# Mutating a nanobody against an SGF29 C-terminal domain-containing protein

The target was the SGF29 C-terminal domain-containing protein from Nesidiocoris tenuis.

Target sequence: MSVKELTTILENIKRGASGWELRPLEALTPERPYPILELEYVSPTVVYALVQEKDADDEEDIFKIRLPKRASRVLRPEDVVAYNSTPHLWFHIVFRRKIGRSYDIIFF

Starting nanobody, numbered sequentially along the chain: QLQLVESGGGLVQAGGSLRLSCTASGSTYWMGWFRQGPGKEREFVAVIEWSDGSTYYVDSVKGRFTISRDNAKNTLYLQMNSLKSEDTAVYYCAARSRRFLLYLYWGKGTRVTVSS

The predicted pose of the binder on its target:
């Protein structure tokens, strides 16, 4: 592991630890694509995505959501490091609806 | 493995229209368009979801751009109307890899220049 890779991992851990507000997936406006600004890896079943909501008075509202377990299980720590080391605005999440205890989401 | 080839870019006057095409070499789960303007990061433009045909757009292009797909030809289209100078960018076709969330297959891009 290179010094650059280690530095990137530590920076991502520090940002996650800085405590952006956690909100449920239902806080997302249904059918609206949200760019994923950053990913935060906690464990094989817990990955957060940092997203942004813009209100009517141009204030930025940044918060994190917990990805559904099925999405978290396919992400490894190195995938999160790779995403956070590249342009952040190409991967998006759409919340469509809650189906029982599950979430209908689209990643693109 | 998957290859994406864009076409249809060019120079156009503000208020004009262009249609972009992207042909995929194989099956995809979704396809979409991203763009990168001068001095900017690459940004999402539009996507079409394979299973139900749902479309999603970045707010700045809603009502002006239309994404569509011809499944038989593995071809994605972007109809761009009412073009603005802010739409000047290299437009990239993208498709999602099922193996990894971070594996977006990208085309080489096609340049769109909107003059005022």
């Amino acid at each position: 592991m290179s010094v650059k890779e280690l530095t990137t991992i530590l920076e991502n851990i520090k940002r996650g630890a800085s405590g952006w507000e956690l909100r449920p997936l239902e806080a997302l406006t249904p059918e609206r694509p949200y760019p994923i600004l950053e990913l935060e890896y906690v464990s094989p079943t817990v990955v957060y995505a940092l997203v942004q909501e813009k209100d009517a008075d141009d204030e930025e509202d940044i918060f994190k959501i917990r990805l559904p377990k099925r999405a978290s299980r396919v992400l490894r720590p190195e995938d999160v490091v790779a995403y956070n080391s590249t342009p952040h605005l190409w991967f998006h999440i759409v919340f469509r609806r809650k189906i029982g205890r599950s979430y209908d989401i689209i990643f693109f | 493995q998957l290859q994406l080839v864009e076409s249809g870019g060019g120079l156009v006057q503000a208020g004009g229209s262009l249609r972009l095409s992207c042909t995929a070499s194989g099956s995809t789960y979704w396809m979409g368009w991203f763009r990168q303007g001068p001095g900017k990061e690459r940004e999402f433009v539009a996507v079409i979801e394979w299973s139900d045909g749902s479309t999603y757009y970045v707010d700045s292009v809603k009502g002006r751009f239309t994404i569509s797909r011809d499944n038989a030809k593995n071809t994605l289209y972007l109809q761009m109307n009412s073009l603005k100078s802010e739409d000047t960018a290299v437009y990239y076709c993208a498709a999602r890899s099922r193996r990894f969330l971070l594996y977006l297959y990208w085309g080489k891009g096609t340049r769109v220049t909107v003059s005022s």

All structures and binding outcomes here were predicted by computation, and none came from an experiment.

## Trial 1: S54W

If I had to sum up the prediction for S54W in a word, it would be worse. The binder's S54 only grazed target R96, and with tryptophan the complex could not be modelled confidently. The indole may have been too bulky there. The starting design remained the baseline.

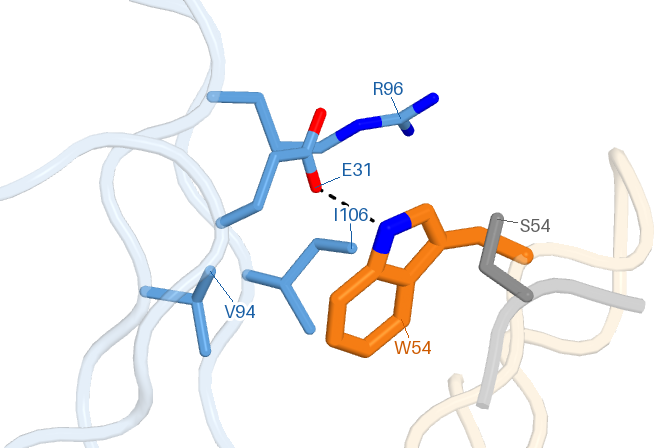
S54W beside target E31, V94, R96 and I106, with the old side chain gray, the new one orange and target residues blue. Here and below, any dashes link polar atoms that lie close in one sampled model; some don't hold up in repeat predictions, and the text doesn't count them.

## Trial 2: L104A

Carrying L104A, the binder was predicted to hold the target about as well as the baseline. Alanine gave up leucine's packing against target W90, suggesting that this contact was dispensable. Elsewhere, binder Y103 reached target F108, while binder W30 lost its hydrogen bond to the backbone of target F107. The mutation was not kept.

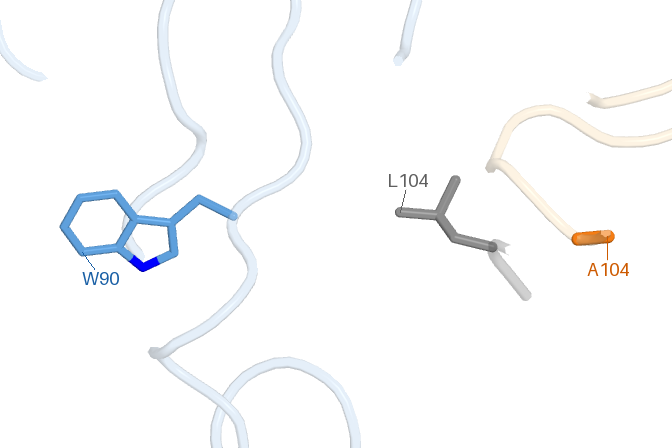
L104A beside target W90.

## Trial 3: Y56F

Here is what Y56F did: it lowered predicted affinity. The tyrosine had hydrogen-bonded to target E31 and packed against E31, V94 and I106. Phenylalanine lacks only the hydroxyl, yet the variant had no reliable placement, so I suspect the bond to that carboxylate helped anchor the binder. Y56 stayed.

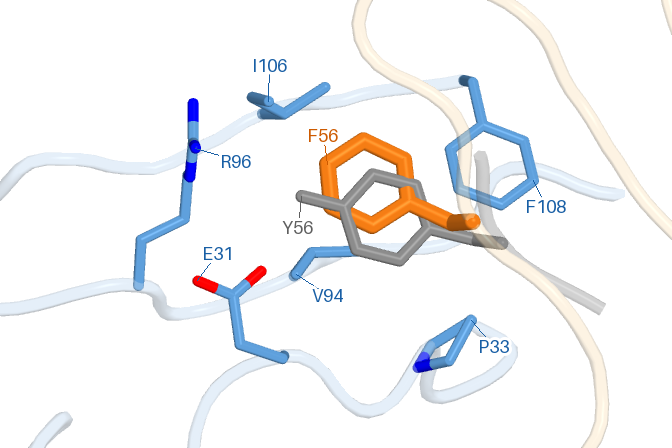
Y56F among target E31, P33, V94 and I106.

## Trial 4: R98I, R99E and L101S

Under R98I, R99E and L101S, predicted affinity moved upward, and this variant became the baseline. R99 had no steady partner, whereas E99 formed a salt bridge with R70 on a target helix. L101 had packed against target V74, L75 and F91; serine merely brushed F91 and F107. Position 98 made no lasting contact either way.

Binder F100 also gained packing on target R70 and A71, and binder R96 on target F108. Placing a negative charge near target R70 plausibly helped, but no mutation was tested alone.

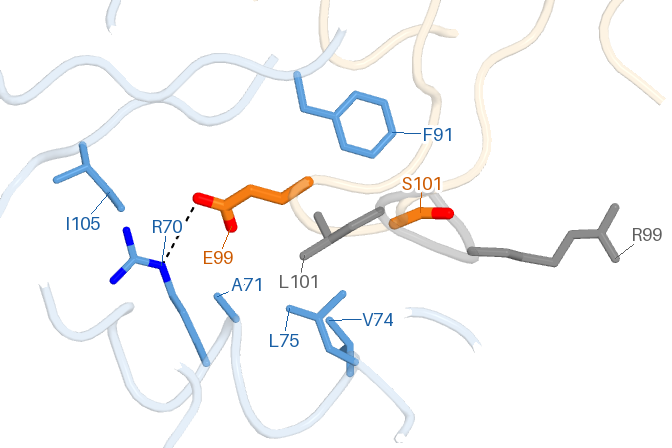
L101S and R99E with target R70, V74, L75 and F91.

## Trial 5: V47P and R96K

Computed against the baseline, V47P with R96K was strongly negative for binding. V47 had rested on target F108, while binder R96 lay against target F91, F107 and F108 and hydrogen-bonded to the F107 backbone. No convincing complex emerged, and the pair was dropped. Proline could have distorted the framework strand, or lysine may have been a poor substitute for arginine's flat guanidinium among aromatic rings.

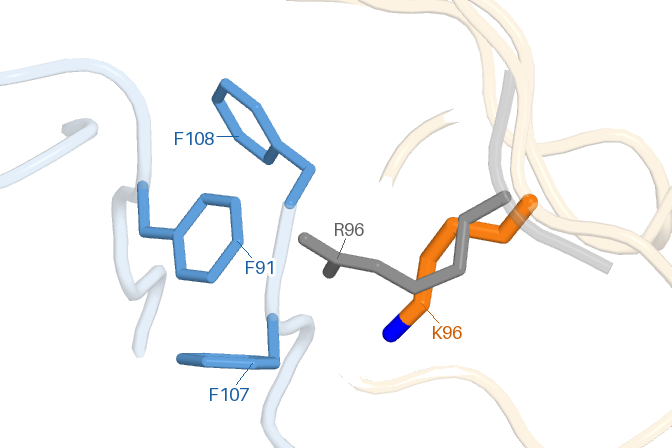
Binder R96K, laid onto the earlier design's pose, with target F91, F107 and F108.

## Trial 6: E49I

Predicted engagement of the target by the E49I variant intensified. Both side chains packed against I106 on a target strand, so the partner was unchanged. The likely difference was chemical: isoleucine offers a hydrophobic neighbour a matching surface, without the cost of stripping water from a carboxylate. I49 joined the baseline.

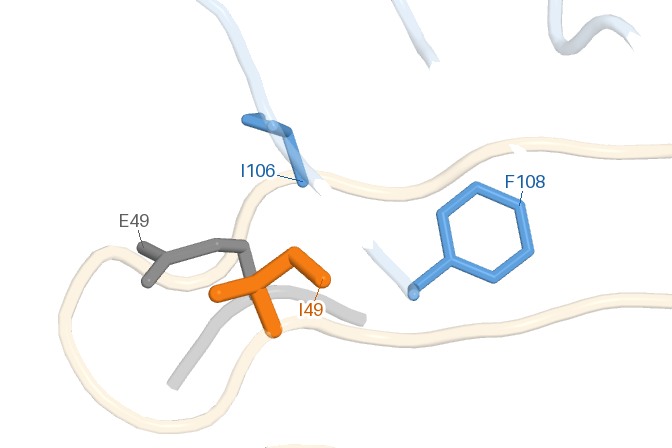
E49I beside target I106 and F108.

## Trial 7: F100I and L102I

For F100I with L102I, the prediction in a word was better. I100 kept phenylalanine's contacts with target A71, V74 and F107 and exchanged R70 for L75. I102 kept target D79 and Y83, left L75 and F91, and picked up A82. Binder R96 also gained a hydrogen bond to the backbone of target W90.

The β-branched side chains may have fitted this largely helical surface more snugly, though their contributions could not be separated. Both were carried forward.

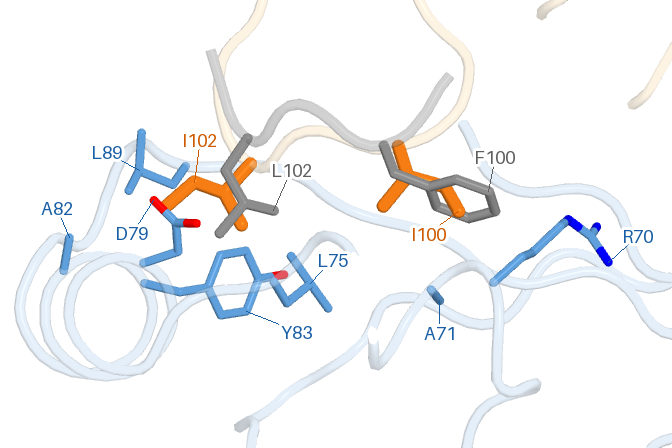
F100I and L102I with target A71, L75, D79, A82 and Y83.

## Trial 8: Y29F

With Y29F, the modelled interaction roughly matched the baseline's in strength. Tyrosine had only skimmed target F107, while phenylalanine packed against target I106. Binder Y56 lost its own contact with I106, so the changes may have offset one another. The baseline kept Y29.

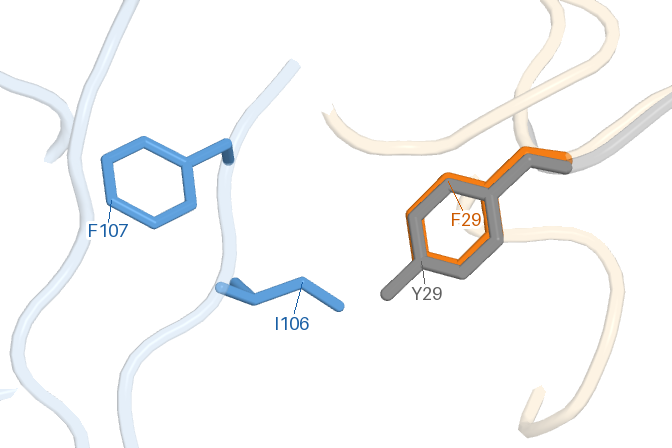
Y29F beside target I106 and F107.

## Trial 9: Y56R, E99Q and I102Q

Together, Y56R, E99Q and I102Q lowered predicted affinity sharply and were discarded. The variant could not be placed with confidence. In the baseline, Y56 had hydrogen-bonded to target E31 and covered P33, V94, I106 and F108, E99 had paired with target R70, and I102 had sat against target D79, A82 and Y83. Losing a ring, a complementary charge and a hydrophobic contact at once was probably too much.

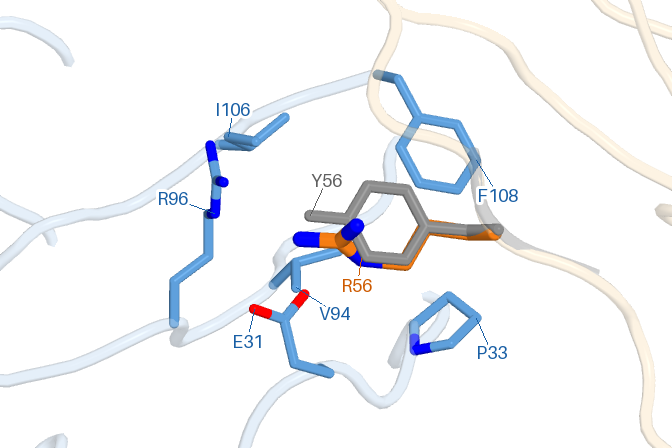
Y56R, laid onto the earlier design's pose, with target E31, V94, R96 and I106.

## Trial 10: V47L and S101W

Under V47L and S101W, expected affinity fell a long way. V47 had packed against target F108, and S101 had just reached target F91. Both replacements were larger, so crowding seems plausible, but there was no trustworthy bound structure to show where. Neither was kept.

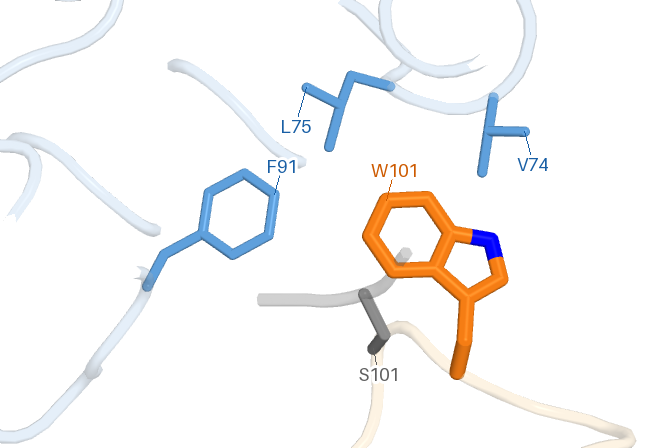
S101W, laid onto the earlier design's pose, with target V74, L75 and F91.

## Trial 11: W30Y, I100L and I102L

Set against the baseline, W30Y, I100L and I102L came out negative for computed binding and were not adopted. Y30 packed on target F108 as tryptophan had. L100 lost target L75, while L102 took up target L75 and F91 and let go of A82. Leucine and isoleucine are the same size, which hints that branching mattered, although W30Y could have contributed.

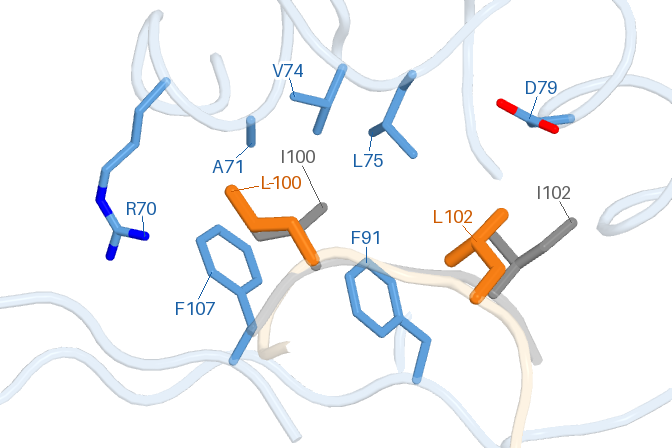
I100L and I102L with target A71, V74, L75, D79 and F91.

## Trial 12: I49E and I102L

With I49E and I102L, predicted engagement waned greatly, and the baseline stood. Glutamate made no steady contact where isoleucine had packed against target I106, consistent with the preference seen in trial 6. L102 again lost target A82 while reaching L39, L75 and F91, and binder R96 lost its bond to the target W90 backbone. Leucine's wider reach did not rescue the pair.

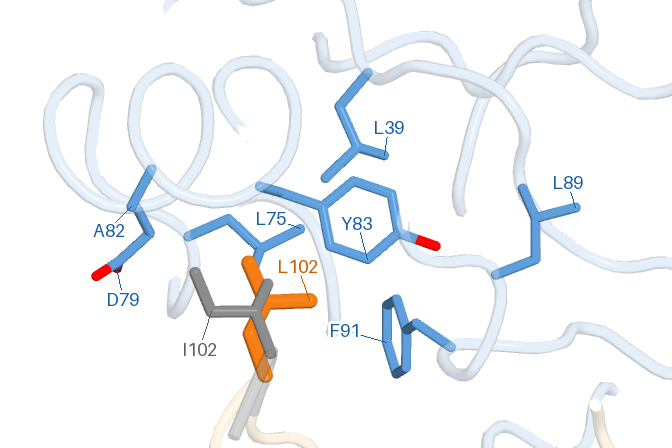
I102L among target L39, L75, A82, Y83 and F91.

## Trial 13: Y56N and E99V

I would sum up the prediction for Y56N with E99V as far worse. No dependable binding mode was found, and the pair was set aside. Asparagine probably could not cover the target patch around V94, I106 and F108 as tyrosine had, and valine has no charge to pair with target R70. Either loss could have been responsible.

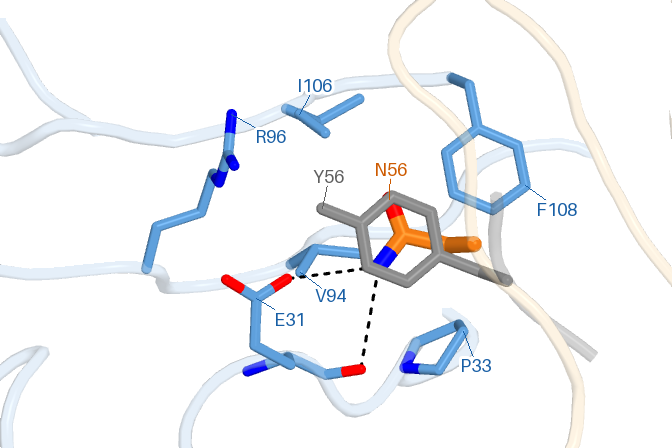
Y56N with target E31, P33, V94, I106 and F108.

## Trial 14: I102W

Carrying I102W, the binder formed a weaker predicted interaction than the baseline. Tryptophan retained target D79, A82 and Y83 and added F91. However, binder F34, R96 and Y103 lost contacts with target H92, W90 and L89, respectively. The large ring may have been accommodated at the expense of the neighbouring interface. I102 stayed.

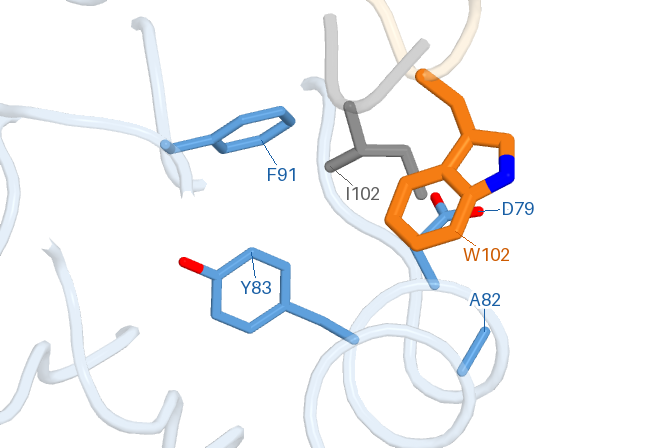
I102W, with the old binder laid onto the new pose, beside target D79, A82, Y83 and F91.

## Trial 15: S54F and I100V

What S54F and I100V did was reduce computed affinity. In this baseline S54 hydrogen-bonded to target R96; phenylalanine instead packed against that arginine and I106, and binder D52 lost its salt bridge to the same arginine. V100 kept all of isoleucine's partners. The contacts pointed toward the lost polar interactions, though valine's smaller size may also have mattered. Neither mutation was retained.

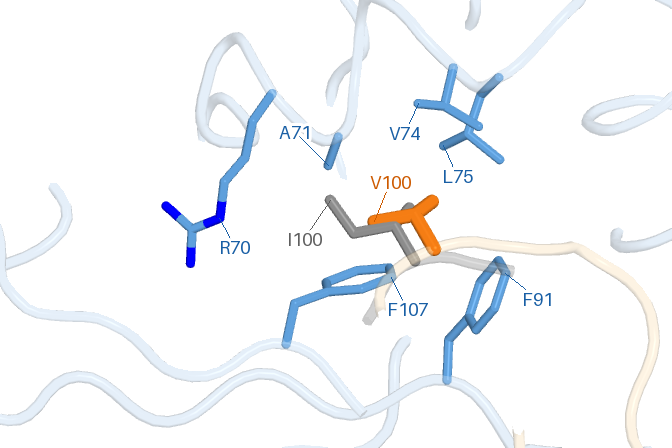
I100V with target A71, V74, L75 and F107.

## Trial 16: I100V, I102Y and Y103W

Under I100V, I102Y and Y103W, modelled affinity dropped steeply, leaving the baseline unchanged. V100 lost target A71 and L75, Y102 held only target A82, and W103 gave up tyrosine's contact with target L89. Binder F34, R42 and R96 all lost contacts with target W90. Since valine had kept its partners in trial 15, I suspect the larger aromatics disturbed the fit.

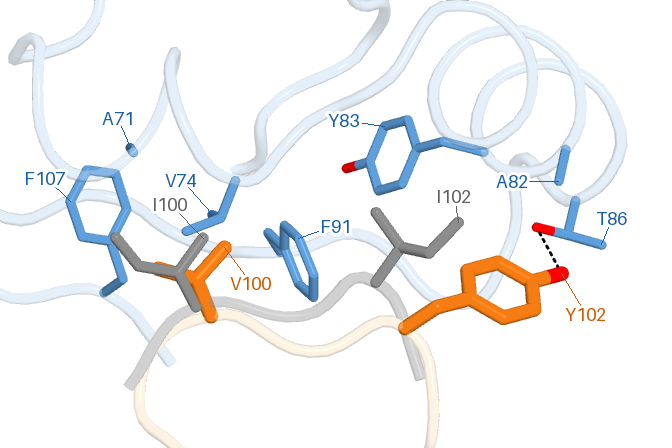
I100V and I102Y with target A71, V74, A82, Y83 and F107.

## Trial 17: Y56N and I100T

The computed comparison of Y56N and I100T with the baseline was heavily negative for binding, and both were rejected. N56 hydrogen-bonded to the backbone of target E31 but packed only against V94, while T100 retained only target V74. The binder shifted, and its D52 lost the salt bridge to target R96. Smaller, more polar side chains seemed to have loosened two hydrophobic patches together.

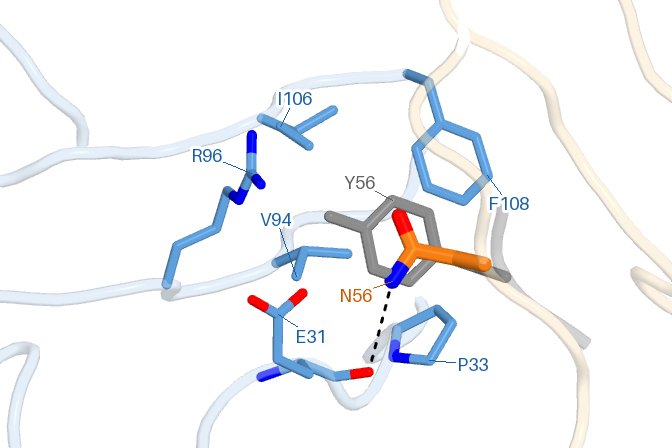
Y56N beside target E31, V94, R96 and I106.

## Trial 18: S54R and I100T

Predicted engagement by the S54R and I100T variant waned, so it was not carried forward. R54 formed a salt bridge with target E31, but put positive charge beside target R96, serine's former hydrogen-bond partner. Binder D52 lost its bridge to that arginine, and T100 again touched only target V74. Repulsion and thinner packing may both have outweighed the new ion pair.

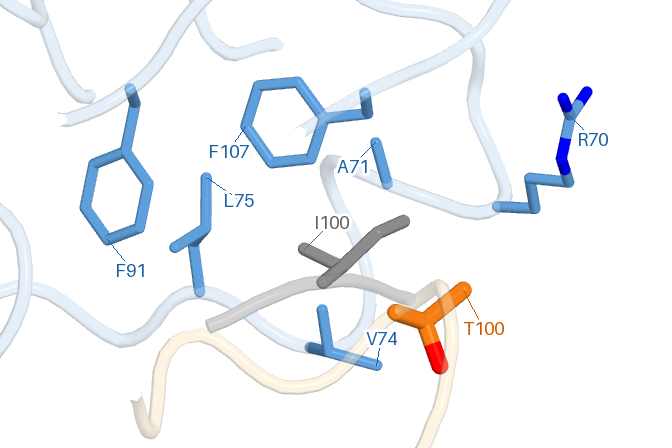
I100T with target A71, V74, L75 and F107.

## The best design and what the target favored

The best design came from trial 7 and carried E49I, R98I, R99E, F100I, L101S and L102I. It was predicted to bind far better than the start, with a confidently modelled interface.

Final sequence: QLQLVESGGGLVQAGGSLRLSCTASGSTYWMGWFRQGPGKEREFVAVIIWSDGSTYYVDSVKGRFTISRDNAKNTLYLQMNSLKSEDTAVYYCAARSIEISIYLYWGKGTRVTVSS

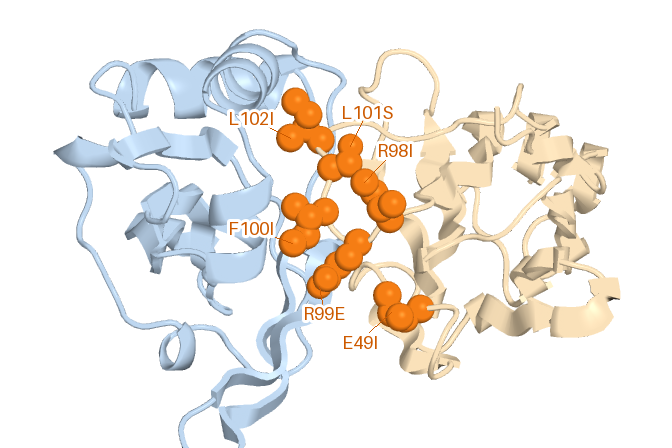
The whole final complex, with the target pale blue, the binder pale orange and side chains that differ from the start as orange spheres.

Against the target's strands, the predictions favored hydrophobic binder residues: I49 on target I106, and W30, F44 and V47 around target F108. Binder position 56 did best as tyrosine, with a ring for packing and a hydroxyl for target E31. Nearby, binder D52 and a small, polar S54 complemented target R96.

Along the target's helices, the favored combination was an acidic E99 facing target R70, isoleucines at binder positions 100 and 102, and a small serine between them, although most of that evidence came from grouped mutations. Target loop residue W90 was held by binder F34, R42, L104 and W106, with binder R96 bonding to its backbone; of these, L104 appeared dispensable.

The predictions argued most directly against glutamate at binder position 49, tryptophan at 54 or 102, and removing the hydroxyl at 56. Variants with a polar residue at 100, a positive charge at 54, or replacements for V47 also fared poorly, though always alongside other mutations.